# Antibody Fv design against a DUF2325 domain-containing protein from Siminovitchia terrae

Target sequence: MRSLLIVGADHLGIIPEKLSSLGFDEVLHINGRKAKMVKMSIPENTSYILVLTDYVNHNLSTMIKQRAKKQAIPIFYAKRSWCSIFKALKNIL

Starting Fv, numbered sequentially along each chain (HC heavy, LC light; unprefixed residues are the target's): VH: EVKLVESGGGLVKPGGSLKLSCAASGFTVSSYEMSWVRQTADKRLEWVASIRDDGRTFYSGSVKGRFTISRDIARNILYLQMSSLRSEDTAMYYCARLSNSLSAFDYWGQGTLVTVSA VL: DVVVTQTPLSLPVSLGDQASISCRSSQSPEIYVTYKNREWYLQKPGQSPKLLIYKTSNRFSGVPDRFSGSGSGTDFTLKISRVEAEDLGVYYCFQFAYGLGTFGGGTKLEIK

A model of the two together, with the target as the first chain:
Amino acid sequence: MRSLLIVGADHLGIIPEKLSSLGFDEVLHINGRKAKMVKMSIPENTSYILVLTDYVNHNLSTMIKQRAKKQAIPIFYAKRSWCSIFKALKNIL
Amino acid sequence: EVKLVESGGGLVKPGGSLKLSCAASGFTVSSYEMSWVRQTADKRLEWVASIRDDGRTFYSGSVKGRFTISRDIARNILYLQMSSLRSEDTAMYYCARLSNSLSAFDYWGQGTLVTVSA
Amino acid sequence: DVVVTQTPLSLPVSLGDQASISCRSSQSPEIYVTYKNREWYLQKPGQSPKLLIYKTSNRFSGVPDRFSGSGSGTDFTLKISRVEAEDLGVYYCFQFAYGLGTFGGGTKLEIK
């Protein structure tokens, strides 16, 4: 089972459905403007993290990077567009 | 033909240990995500642990720290090492294969019974 | 923690009836599930569970077209348009969510 956590943006549109067609069994989302993420833990069995750099709070992005490192979860960065997301994830597809 | 055969179940006292085996044939165990799923006497099913094709392991919260999933690629065997057993671990333990294309358990073994009782 | 509530626990039917089984999953307010696969399994007496539906709505090979799966948000449903004797047993929903596999509690489909 392959789980992708997307961090950033308010709305993902059709991005989760496109990701499911590429072999992700679950797509999770953290809104990029959430201010109260300090106590949140990344689900331990998360496979990959994708940060949407053009729609994310700086403190949230920094916290996610630190927690991904602690949990040894691969982290990727893209803009919120399908082309950018596919390019960032192509090597794990 | 794909086949999964569990063994190693039995009666064990609380705090004890037991190692389950799942012999796989008709496919290479290291090419698939493999899982243990258990069924208690009330017929509830519980996912226990998985090992992905890349060797990463995942555990339910109820068994984490007590159970270890592993595989012997050369013999094509999946294992579940159980330690610090409790009465609530009493169940029929199934070995299941996750289909790469379906992302679902397409083959299950017959199960092996583990009973934890004083 | 993920909770999956399956209803009903027992579903008595007459042969030829339509049957409907539902599952509802919990949702974290902080980490929203935007997509996940959902599955249905049937366990007949004395047998191991067998796959019926994968990826929410796709029938596994050999599963009759009277079985259909659907899902929206936190809710997902299995329907059997005309129950036959071979359909009797215990049905389980399953989802992989927040990195954990979770089965529903089961629904026993039985003759009235």

All structures and outcomes here are computed predictions, and none has been checked by experiment.

## Design 1: LC Y35M

LC Y35, in CDR-L1, packs against S20, D25 and V27 and pairs backbones with V27. As a result of the mutation, predicted affinity is neither gained nor lost, so the starting Fv remains the baseline. Methionine keeps these contacts and adds F24 and E26, suggesting that the ring is dispensable.

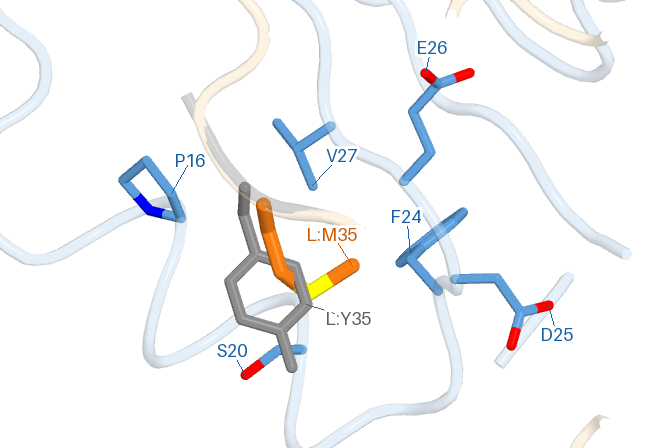
LC Y35M near S20 and F24 to V27, with the old side chain gray, the new one orange and target residues blue. Only one of the repeated predictions is pictured each time, with dashes for its possible hydrogen bonds; a bond that most other predictions lack is treated as absent in the text.

## Design 2: LC Y98R

LC Y98, in CDR-L3, rests on L28 and P43, and its backbone hydrogen-bonds to E26. With arginine present, modelled binding appears diminished. The backbone bond survives but the packing disappears, probably because a flexible, charged chain covers this nonpolar patch poorly.

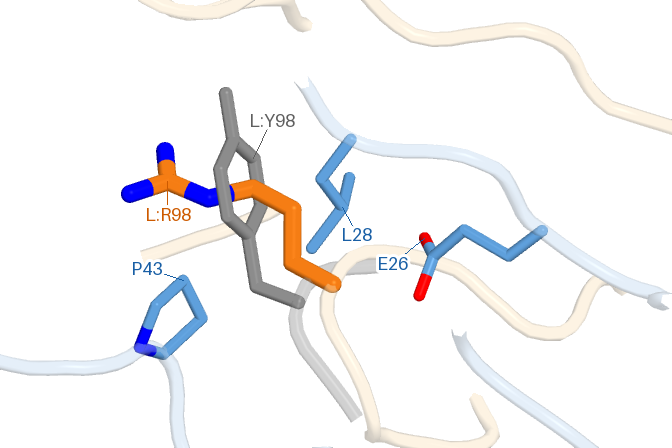
LC Y98R with E26, L28 and P43.

## Design 3: LC Y32F

LC Y32, in CDR-L1, forms a backbone hydrogen bond with H29. If tested, the mutant should come out level with the baseline. Phenylalanine retains this bond, which needs no hydroxyl.

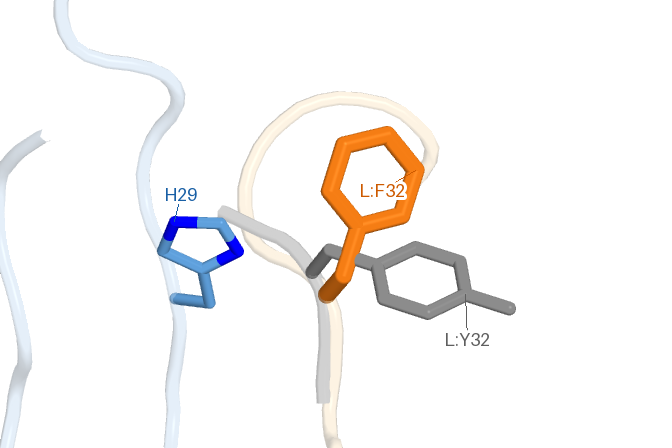
LC Y32F beside H29.

## Design 4: HC R56K

HC R56, in CDR-H2, only grazes T46 and S47. Carrying lysine, the binder is predicted to be no different from the baseline. Lysine makes no lasting contact, but there was little to lose.

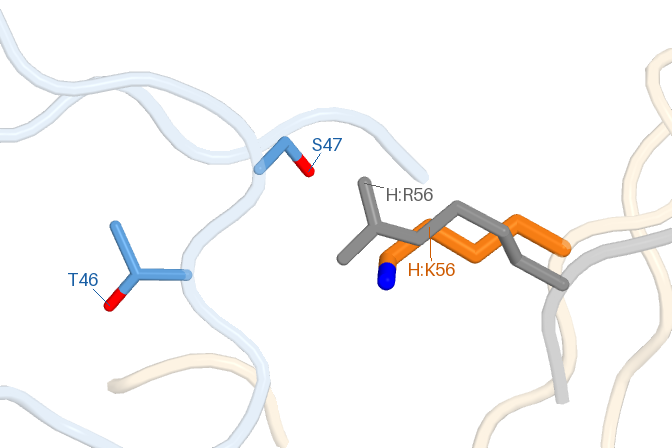
HC R56K with T46 and S47.

## Design 5: HC S103M, LC G99R

HC S103, in CDR-H3, hydrogen-bonds to D25, while the backbone of LC G99, in CDR-L3, bonds to E26 and N45. The pair is predicted to be affinity-reducing. The arginine forms a salt bridge with E44, but the original bonds at both positions vanish, and HC L98 leaves M1. An exposed salt bridge may be poor compensation, though either mutation could be responsible.

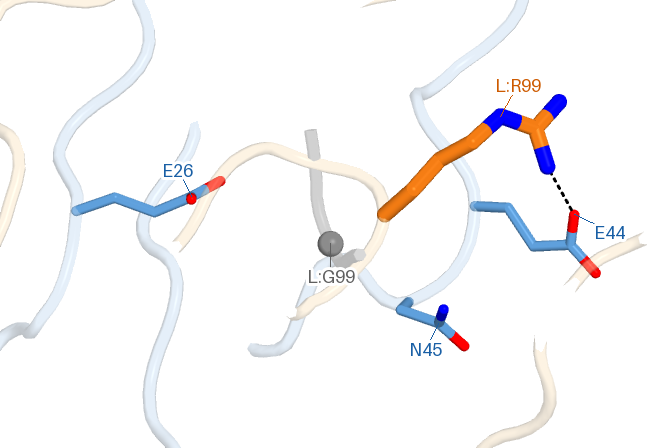
LC G99R with E26, E44 and N45.

## Design 6: HC R52L, HC F58Y, HC L98S, LC Y98N

In CDR-H2, HC R52 bonds to S47 near the like-charged R2, and HC F58 packs on N45. HC L98 touches M1, and LC Y98 covers L28 and P43. Engineered into the baseline, these mutations loosen predicted binding. HC Y58 stays on N45, but the S47 bond and the other replaced residues' packing largely go. The asparagine's loss of L28 and P43 echoes Design 2, without isolating the cause.

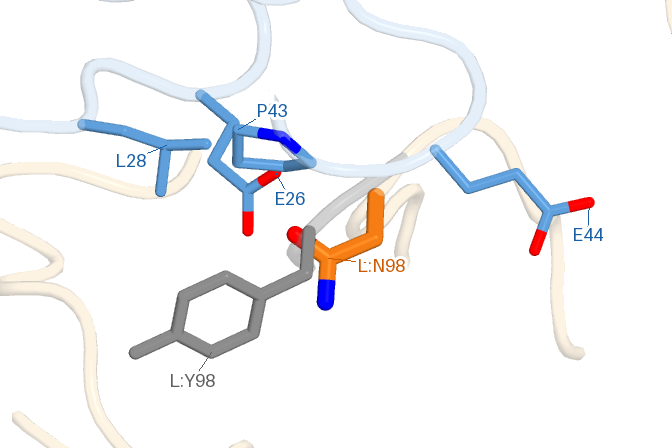
LC Y98N with E26, L28, P43 and E44.

## Design 7: LC I31D

LC I31, in CDR-L1, nestles among L28, I30, M40 and P43. As a result of the mutation, predicted affinity falls. Aspartate holds no stable contact, likely because burying a carboxylate among hydrophobic side chains costs hydration and returns little.

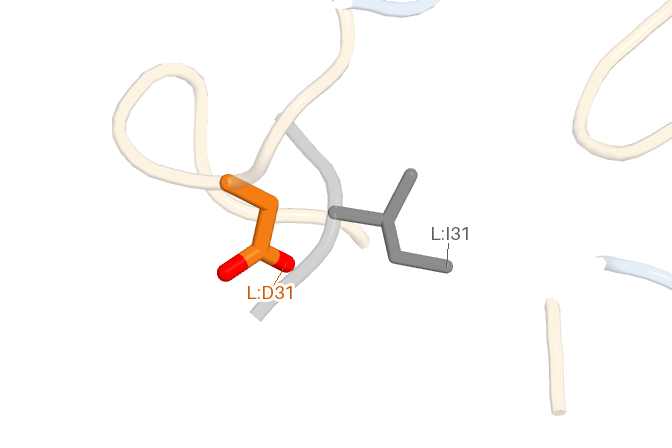
LC I31D, with the old binder overlaid on the new pose.

## Design 8: HC E33Y, LC Y98F

HC E33, in CDR-H1, hydrogen-bonds to the M1 backbone, and LC Y98 lies on L28 and P43. With both mutations present, modelled binding appears unaffected. The new tyrosine packs on M1, and phenylalanine keeps L28 and P43, suggesting that the ring matters more than the hydroxyl. The framework salt bridge from HC K64 to E44 and the LC G99 bond to E26 drop out without evident net cost.

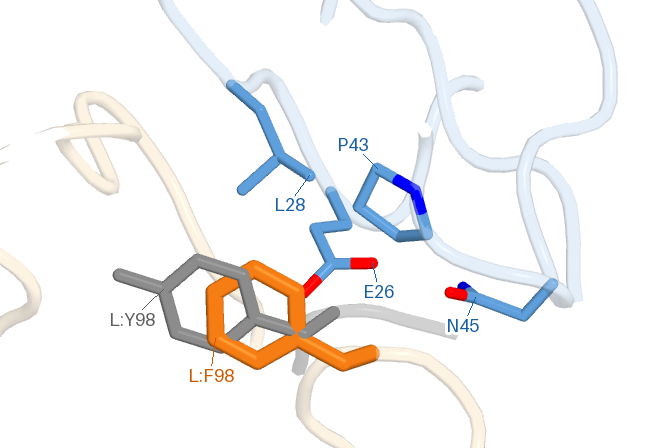
LC Y98F with E26, L28, P43 and N45.

## Design 9: HC R52K

HC R52 hydrogen-bonds to S47 and sits close to R2. If tested, the lysine variant should match the baseline. It retains S47 and adds a bond to the M1 backbone, so either long hydrogen-bond donor seems to serve.

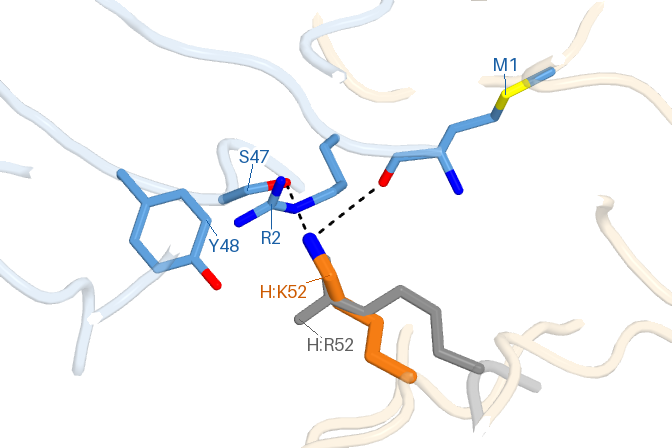
HC R52K with M1, R2, S47 and Y48.

## Design 10: LC F96Y

LC F96, in CDR-L3, packs against M1 and S3. Carrying tyrosine, the binder is expected to be about as strong as the baseline. The ring stays on M1 and exchanges S3 for D25 and E26, apparently an even trade.

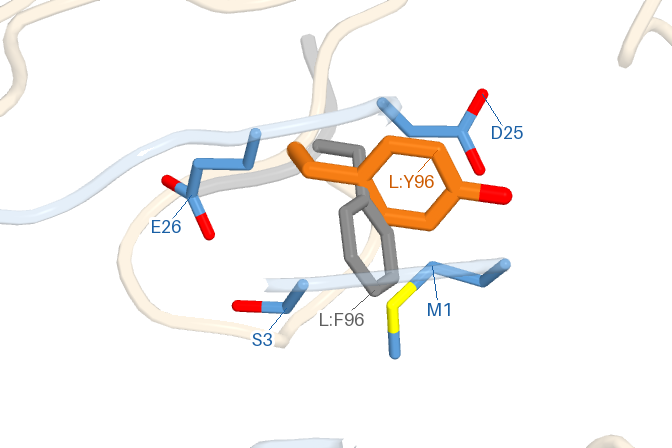
LC F96Y with M1, S3, D25 and E26.

## Design 11: LC Y98L, LC L100E

LC Y98 spans L28 and P43, while LC L100 brushes N45. The predicted effect of the pair is affinity-reducing. Leucine reaches L28 but misses P43, glutamate remains peripheral, and LC G99 loses its E26 bond. Hydrophobicity without a ring may be insufficient, although added negative charge near an acidic surface could also contribute.

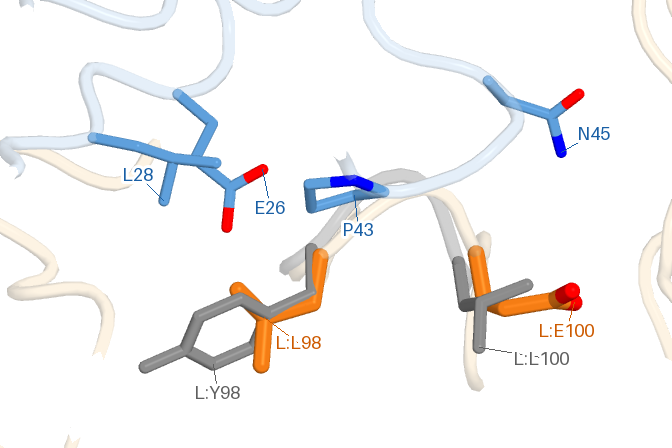
LC Y98L and LC L100E with E26, L28, P43 and N45.

## Design 12: LC Y35I

LC Y35 contacts S20, D25 and V27. Engineered into the baseline, isoleucine preserves predicted binding. It packs on P16, S20 and V27, although backbone bonds to V27 here and to D25 from LC N37 are lost. As with methionine, a sizeable hydrophobic side chain seems sufficient.

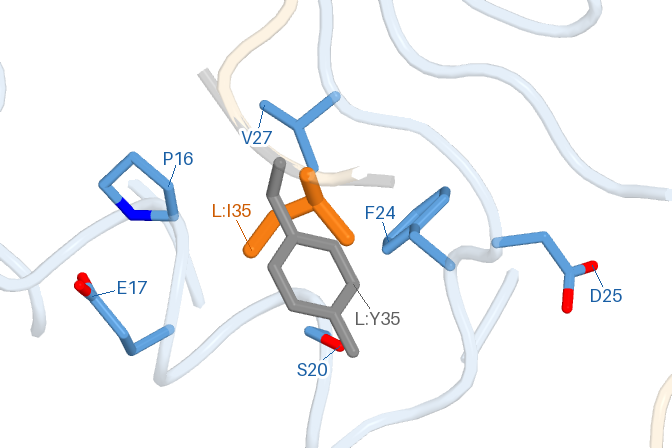
LC Y35I with P16, S20, D25 and V27.

## Design 13: HC R56S, LC N37K, LC F94M, LC A97R

LC N37, in CDR-L1, holds D25 through packing and hydrogen bonds, and LC F94 packs on M1. HC R56 skims T46 and S47, and LC A97 skims E26. As a result of these mutations, predicted affinity declines. Yet lysine forms a salt bridge with D25, methionine keeps M1, and the other positions still contribute little. The contacts do not explain the decline.

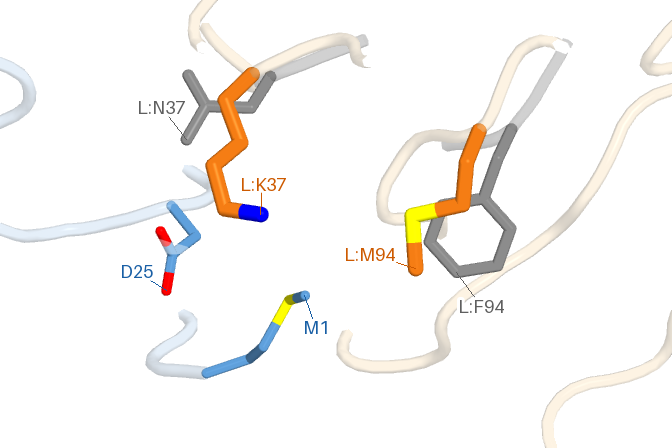
LC N37K and LC F94M with M1 and D25.

## Design 14: LC E39N, LC G99P

LC E39 lightly touches M1, and the LC G99 backbone bonds to E26 and N45. With both mutations present, modelled binding appears greatly diminished. Neither new residue holds the target, and LC Y98 also loses its E26 bond. Proline lacks an amide hydrogen and restricts the backbone, making it the likelier cause, though it is not tried alone.

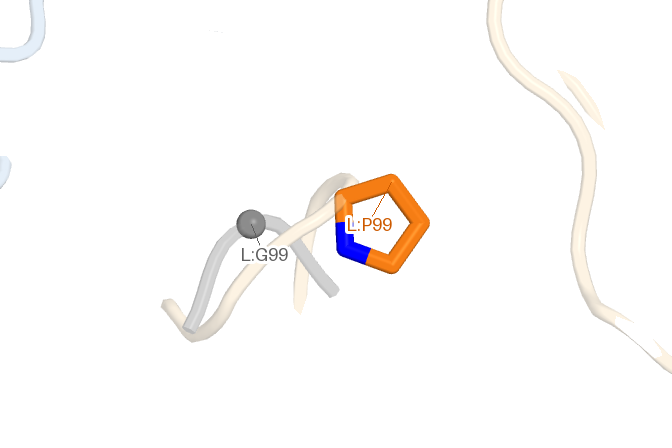
LC G99P, with the old binder overlaid on the new pose.

## Design 15: HC F58Y

HC F58 packs against N45. If tested, the tyrosine variant should come out ahead, and it becomes the baseline. The ring keeps N45, and a hydrogen bond to the M1 backbone appears, plausibly through the added hydroxyl. The other mutations in Design 6 may have masked this benefit.

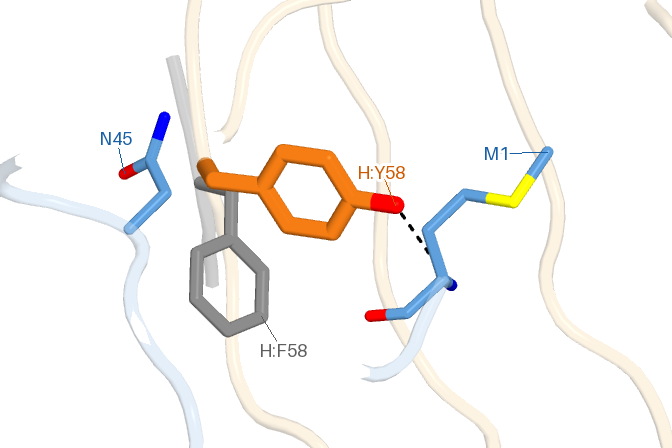
HC F58Y with M1 and N45.

## Design 16: HC L102R, LC V33A

HC L102, in CDR-H3, has no persistent target contact, and LC V33, in CDR-L1, packs on L28. Carrying both mutations, the binder is predicted to be stronger, and it becomes the baseline. Arginine makes no stable contact, and alanine only grazes V27 and L28. Elsewhere, HC R52 bonds to Y48 and the HC Y59 backbone to N45. The Fv may settle differently, but neither mutation can be credited alone.

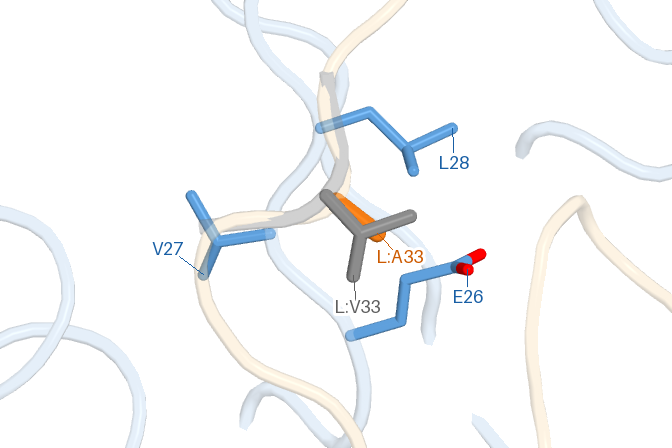
LC V33A with E26, V27 and L28.

## Design 17: HC R52N, HC Y59W, LC I31N, LC G99L

HC R52 bonds to Y48, HC Y59 to N45, and LC G99 to E26 and N45, while LC I31 fills the hydrophobic patch. This set is predicted to be strongly affinity-reducing. The complex cannot be modelled reliably, so new contacts are unknown. Polarity at LC 31 and bulk at LC 99 are plausible causes, given Designs 5 and 7.

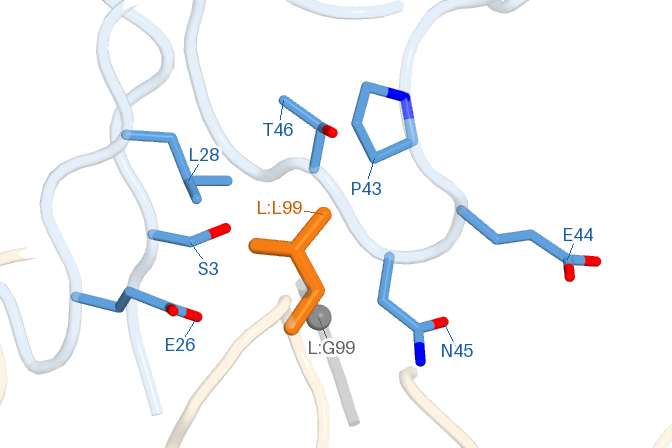
LC G99L with E26, L28 and P43 to T46.

## Design 18: LC E30D, LC K36S, LC F96Y, LC G99S

In this baseline, LC E30 packs on M40, LC K36 grazes D25, LC F96 contacts M1, S3, D25 and E26, and LC G99 bonds to E26 and N45. Engineered in together, the mutations tighten predicted binding and are kept. Aspartate retains M40, LC S36 stays peripheral, and tyrosine gives up S3. LC S99 preserves the backbone bonds and adds packing and hydrogen bonding with N45. That makes it a plausible contributor, especially as LC F96Y was neutral earlier, but its effect is not isolated.

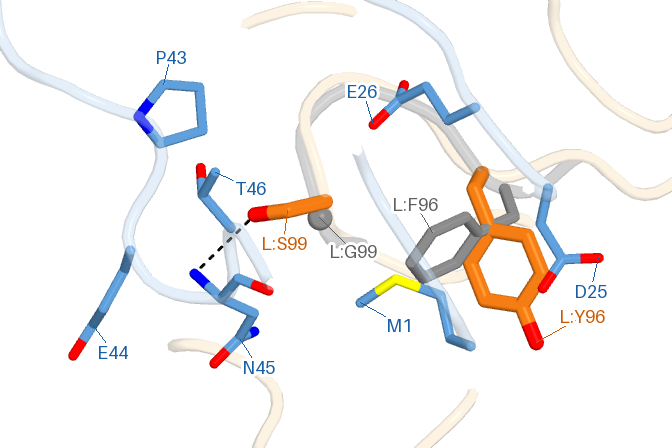
LC G99S and LC F96Y with M1, D25, E26 and P43 to T46.

## The resulting Fv

Design 18 is the best overall, with a confidently modelled interface and far better predicted binding than the start. It carries HC F58Y and HC L102R, plus LC E30D, LC V33A, LC K36S, LC F96Y and LC G99S.

Final sequence: VH: EVKLVESGGGLVKPGGSLKLSCAASGFTVSSYEMSWVRQTADKRLEWVASIRDDGRTYYSGSVKGRFTISRDIARNILYLQMSSLRSEDTAMYYCARLSNSRSAFDYWGQGTLVTVSA VL: DVVVTQTPLSLPVSLGDQASISCRSSQSPDIYATYSNREWYLQKPGQSPKLLIYKTSNRFSGVPDRFSGSGSGTDFTLKISRVEAEDLGVYYCFQYAYSLGTFGGGTKLEIK

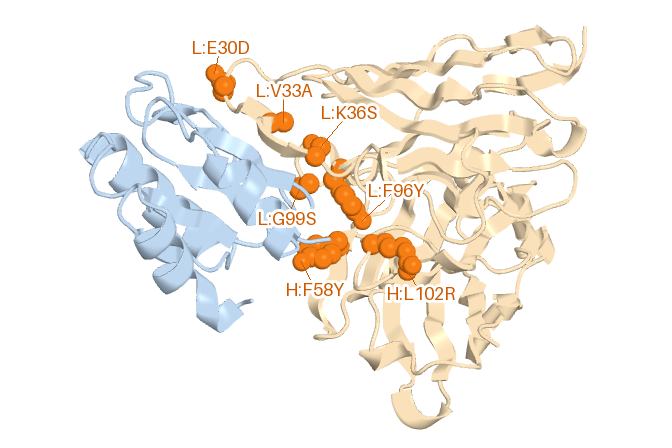
The final complex, with the target pale blue, the binder pale orange and mutated side chains as orange spheres.

## What this target wants

The predictions favor a CDR-L1 whose backbone pairs with the target from D25 to H29, with hydrophobic cover alongside. That means isoleucine at LC 31 against L28, I30, M40 and P43, and an aromatic ring at LC 98 across L28 and P43. LC 35 accepts tyrosine, methionine or isoleucine, and LC 32 and LC 96 accept either phenylalanine or tyrosine.

Around M1 and N45 to Y48, they favor tyrosine at HC 58, the only improvement traced to a single mutation, and arginine or lysine at HC 52. LC 99 appears best as glycine or serine, keeping its backbone bonds to E26 and N45.

They disfavor charge at LC 31 or LC 98 and, on evidence from combined mutations, proline or bulky residues at LC 99. New salt bridges to D25 or E44 do not rescue the designs that carry them.